Mutating a minibinder against a Bacteroidota acyltransferase

The target is an acyltransferase from Bacteroidota, or possibly one domain of it: MSNLSLKPGTSIRKFVDFFHFFYLSFANHVVSRIPSYFIRKVFYKYFYRMKIGKNTHLQMGIRVYAPWKIKIGSYCSIGHDCLLDGRRGISIGNNVDLAGHVQIFTLGHNLDDPGYKSEGSPVKIEDHASLFTGASILPGRTIAEGSVAALASVVTKDTEPWTIYAGNPAKKIRKRKIDHLTYLHNYRRFFH

The starting binder is a 64-residue miniprotein: SNLSPEERREVEREFVEAAIKFNRAFARLERLVEEGAPDEEIARALEESPRAFAETMSLFARLQ

Nothing here was measured: all structures and effects on binding are a model's predictions.

What does A25I/F60W do to the starting binder? A25 has no steady target contact, while F60 lies against target I34 and I39. The variant is predicted to boost binding greatly and becomes the running best. W60 keeps those partners and adds target V30 and F43, so its larger ring probably fills this hydrophobic patch better. I25 stays clear of the target, though an indirect contribution remains possible.

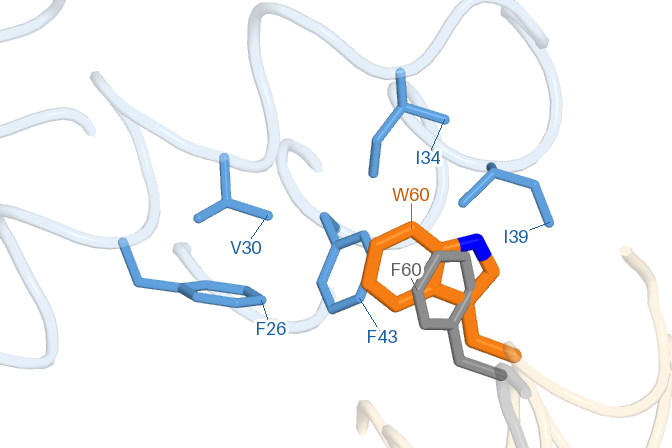
F60W beside target V30, I34, I39 and F43, with the old side chain gray, the new one orange and the target's residues blue. Here and below, any dashes link polar atoms that lie close in one sampled model; some don't hold up in repeat predictions, and the text doesn't count them.

How does E12P/L63Q compare with the running best? Binder E12 rests on target F38, and L63 on target I39. Computed binding falls sharply, and both mutations are dropped. Neither new residue holds a contact, and binder N23 loses its hydrogen bonds to target R49 and the F47 backbone. Proline may disturb the first helix, and glutamine is a poor match for isoleucine's nonpolar surface.

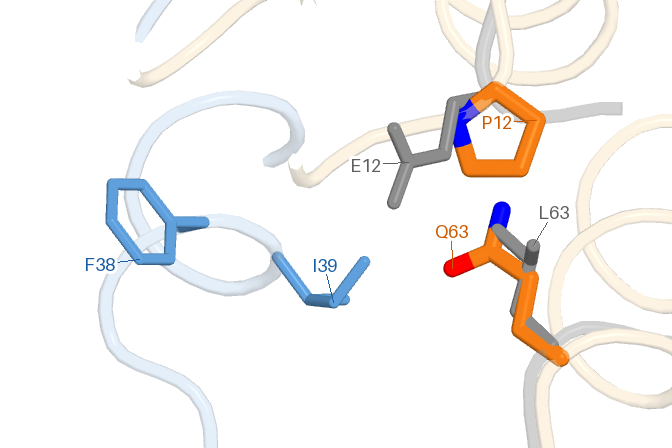
E12P and L63Q with target F38 and I39.

What happens with A19L/I20L? Binder A19 touches target F47, and I20 touches target Y46. The pair is predicted to diminish binding severely and is discarded. The model cannot place the binder reliably. Leucine may be too large for the alanine's space, but its effect cannot be separated from the reshaping at position 20.

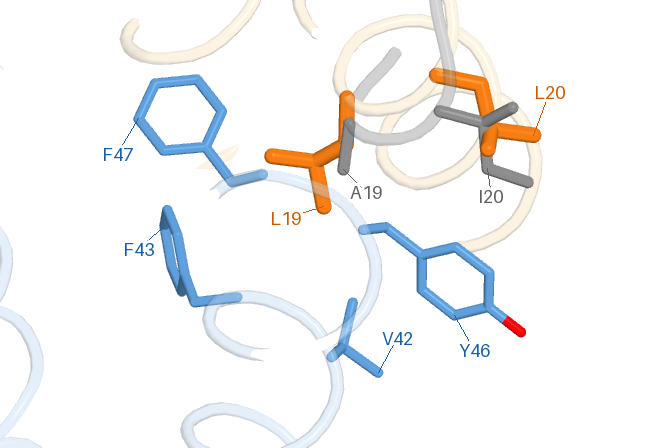
A19L and I20L near target V42, F43, Y46 and F47.

What follows from F15Y, which adds just a hydroxyl? Binder F15 sits among target I39, V42 and F43. Computed binding goes far down, so phenylalanine stays. No dependable binding geometry emerges. The likely cost is burying a polar group among side chains that offer it no hydrogen bond.

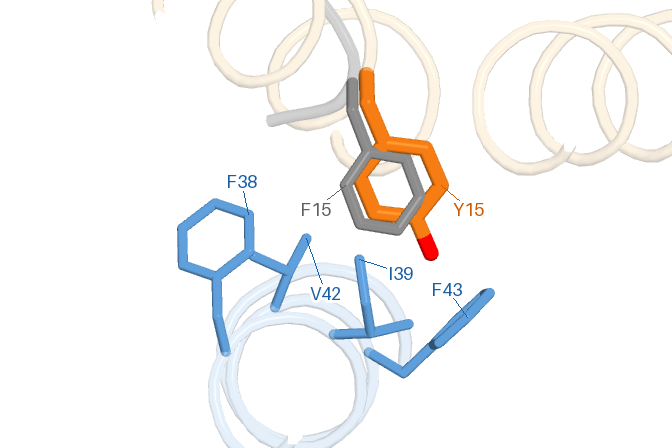
F15Y laid onto the earlier design's pose, with target F38, I39, V42 and F43.

How does F22Y/F53M fare? Binder F22 meets target F19, Y23 and F47, while binder F53 meets target F19, F22, F26 and F47. Predicted binding drops steeply, and the running best stands. The binder's placement becomes uncertain. Adding a hydroxyl or removing a ring could each upset this aromatic cluster.

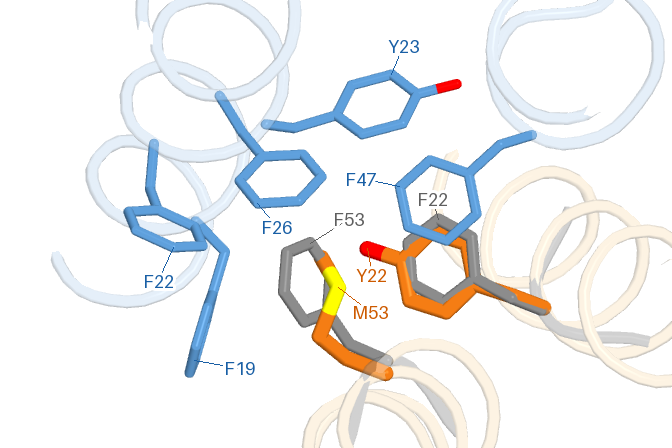
F22Y and F53M among target F19, F22, Y23, F26 and F47.

And F22P/F26K? Binder F22 belongs to that cluster, and binder F26 leans on target F19, H20 and Y23. This variant is predicted to diminish binding greatly and is set aside. It yields no trustworthy complex. Proline is the stronger suspect, since it both removes a ring and interrupts the helix's backbone hydrogen bonds, but the lysine's effect is not isolated.

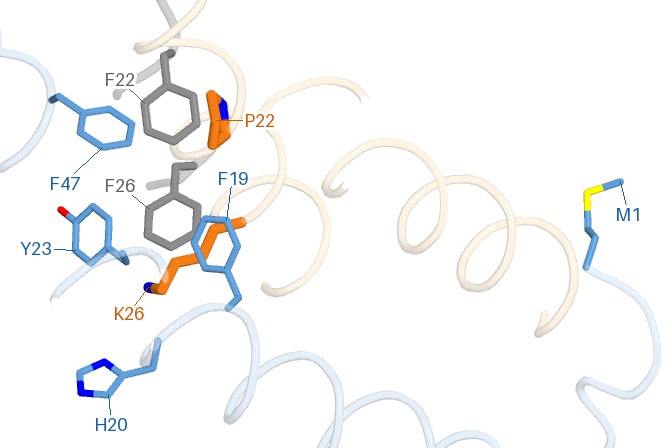
F22P and F26K with target F19, H20, Y23 and F47.

What is the effect of F26I/M57F? Binder F26 contacts target F19, H20 and Y23, and M57 contacts target F26, F43 and F47. Computed binding goes down, and neither mutation is kept. I26 no longer reaches target H20, and F57 retains only target F26, although binder E30 gains a salt bridge to target R49. A rigid ring may fit less well where flexible methionine did, or the shorter isoleucine may be responsible.

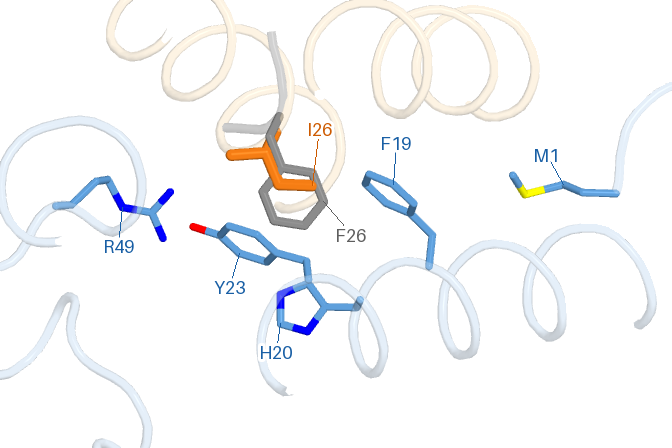
F26I beside target F19, H20, Y23 and R49.

Where does A19L/W60V lead? Binder A19 adjoins target F47, and W60 covers target V30, I34, I39 and F43. Predicted binding suffers a large loss, so the variant is abandoned. The model finds no convincing way to seat it. Valine probably leaves the tryptophan's patch underfilled, while A19L, now present in another unfavorable pair, may crowd the interface.

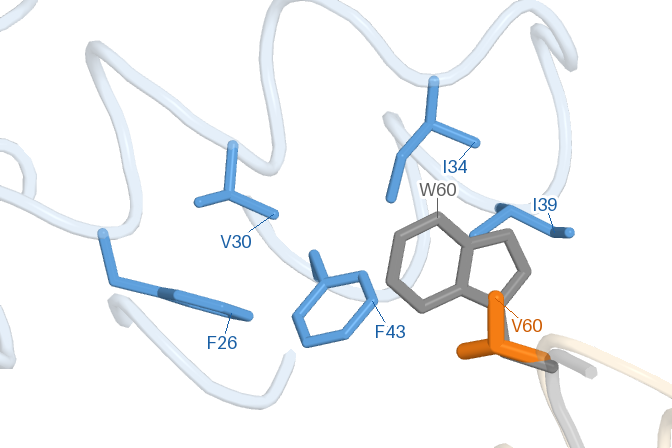
W60V with target V30, I34, I39 and F43.

What about E17R/F26K? Binder E17 has no lasting target contact, and binder F26 lies along target F19, H20 and Y23. The pair is predicted to boost binding and becomes the running best. K26 still touches target F19 and Y23 and now hydrogen-bonds to H20, though binder N23's hydrogen bonds and A19's contact are lost. Lysine plausibly suits this spot by laying its carbon chain against the rings while offering histidine a polar tip. R17 makes no steady contact but may help indirectly. The result also points to proline as the problem in F22P/F26K.

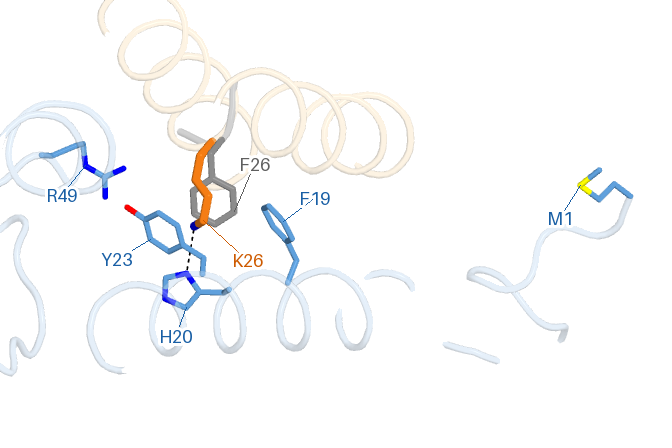
F26K beside target F19, H20, Y23 and R49.

How does the design respond to L29I/F53H? Binder L29 touches target V16, and F53 nestles against target F22, F26 and F47. Computed binding plunges, and both mutations are rejected. No reliable arrangement is found. Histidine may be too polar for a site lined with phenylalanines, though isoleucine's branching could also hurt the fit or the helix.

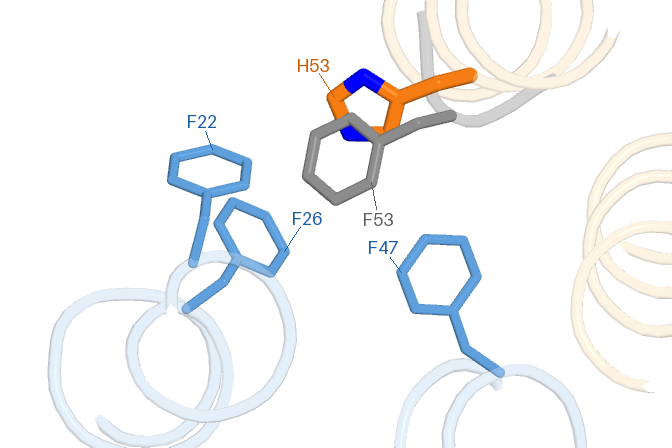
F53H laid onto the earlier design's pose, with target F22, F26 and F47.

What does N23G change? In the running best, binder N23 rests against target R49 without hydrogen-bonding to it. Computed binding goes up, and this variant takes over as the running best. The glycine's backbone hydrogen-bonds to R49, binder A27 also meets that arginine, and binder A19 and M57 regain target F47. Removing the side chain probably lets the helix settle closer, outweighing glycine's usual cost to helix stability.

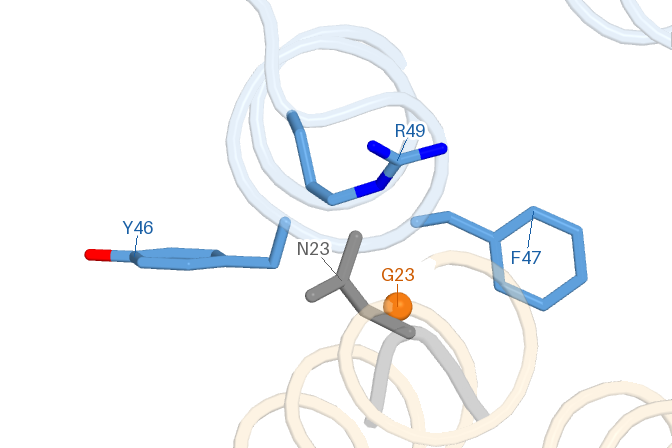
N23G near target Y46, F47 and R49.

What comes of F15S/V33K? Binder F15 fills the space by target I39, V42 and F43, whereas V33 only grazes target R13 and V16. The combination is predicted to diminish binding substantially and is not retained. K33 contacts target V16 and forms a salt bridge with target D17, but S15 merely brushes V42, and binder E30's salt bridge to target R49 disappears. A new charge pair apparently cannot repay the loss of the buried ring.

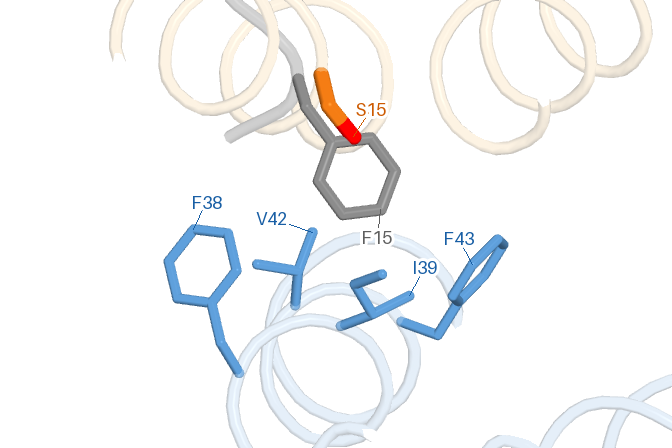
F15S with target F38, I39, V42 and F43.

How do the nonpolar swaps F22L/L46M play out? Binder F22 engages target F19, Y23 and F47, and L46 spans target I12, F15, V16 and F19. Predicted binding is much weaker, leaving the running best unchanged. The binder shifts: L22 loses target Y23, M46 keeps only target F15, and binder A19, T56 and M57 all leave target F47. Shape seems to matter as well as hydrophobicity, though either mutation could drive the shift.

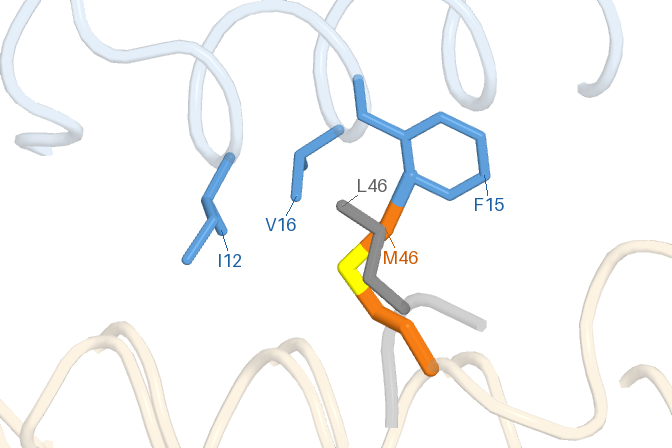
L46M with target I12, F15 and V16, the old binder laid onto the new pose.

What does A19M do by itself? The binder's alanine touches target F47. Computed binding goes down, so alanine remains. M19 reaches target V42 and F43 as well as F47, but binder F15 loses target I39 and V42, and E12 loses target F38. The longer side chain seems to displace its neighbors, consistent with the crowding suspected for A19L.

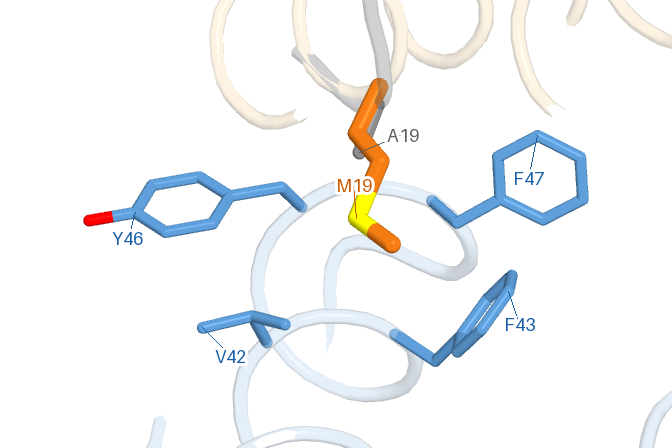
A19M beside target V42, F43, Y46 and F47.

And what of I20M? Binder I20 lies against target Y46. Predicted binding is essentially unchanged, and isoleucine is kept. Methionine touches the same tyrosine, suggesting that either nonpolar side chain can cover this ring.

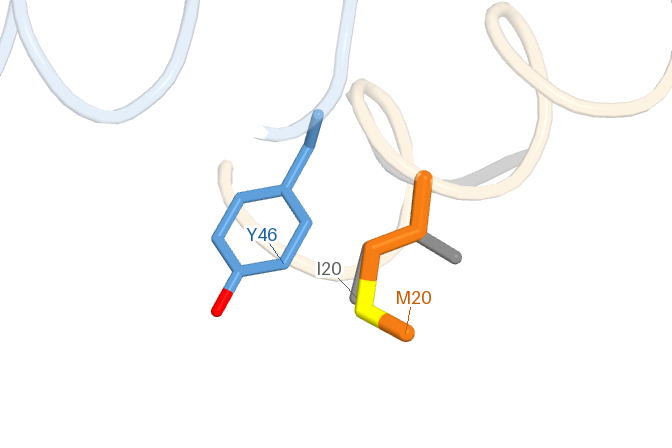
I20M beside target Y46.

The overall best design carries E17R/N23G/A25I/F26K/F60W and is predicted to bind far better than the start, with a confidently modelled interface.

Its sequence is: SNLSPEERREVEREFVRAAIKFGRIKARLERLVEEGAPDEEIARALEESPRAFAETMSLWARLQ

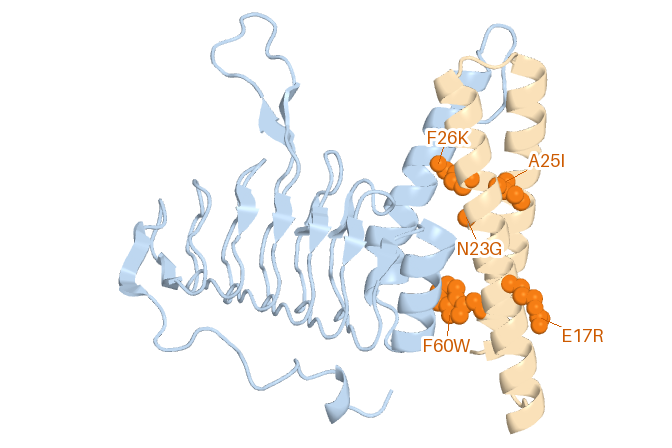
The whole final complex, with the target pale blue, the binder pale orange and the side chains that differ from the start as orange spheres.

For this target, the predictions favor two helices presenting closely fitted nonpolar side chains. Binder position 15 prefers phenylalanine against target I39, V42 and F43. Phenylalanines at binder 22 and 53 serve the aromatic cluster around target F19 and F47, and tryptophan at 60 covers target V30, I34, I39 and F43. Leucine at binder 46 and methionine at 57 complete the packing, while 20 accepts isoleucine or methionine. Apart from those at 15 and 20, these preferences rest on paired mutations and are less certain.

The predictions also favor small residues where the first helix approaches the target, with alanine at binder 19 and glycine at 23. Polar groups fit where they have partners, as binder K26 does with target H20 and binder E30 with target R49. The changes to avoid are prolines within the helices, extra bulk at 19, polar groups in the hydrophobic core, and shrinking a buried aromatic side chain, even in exchange for a salt bridge.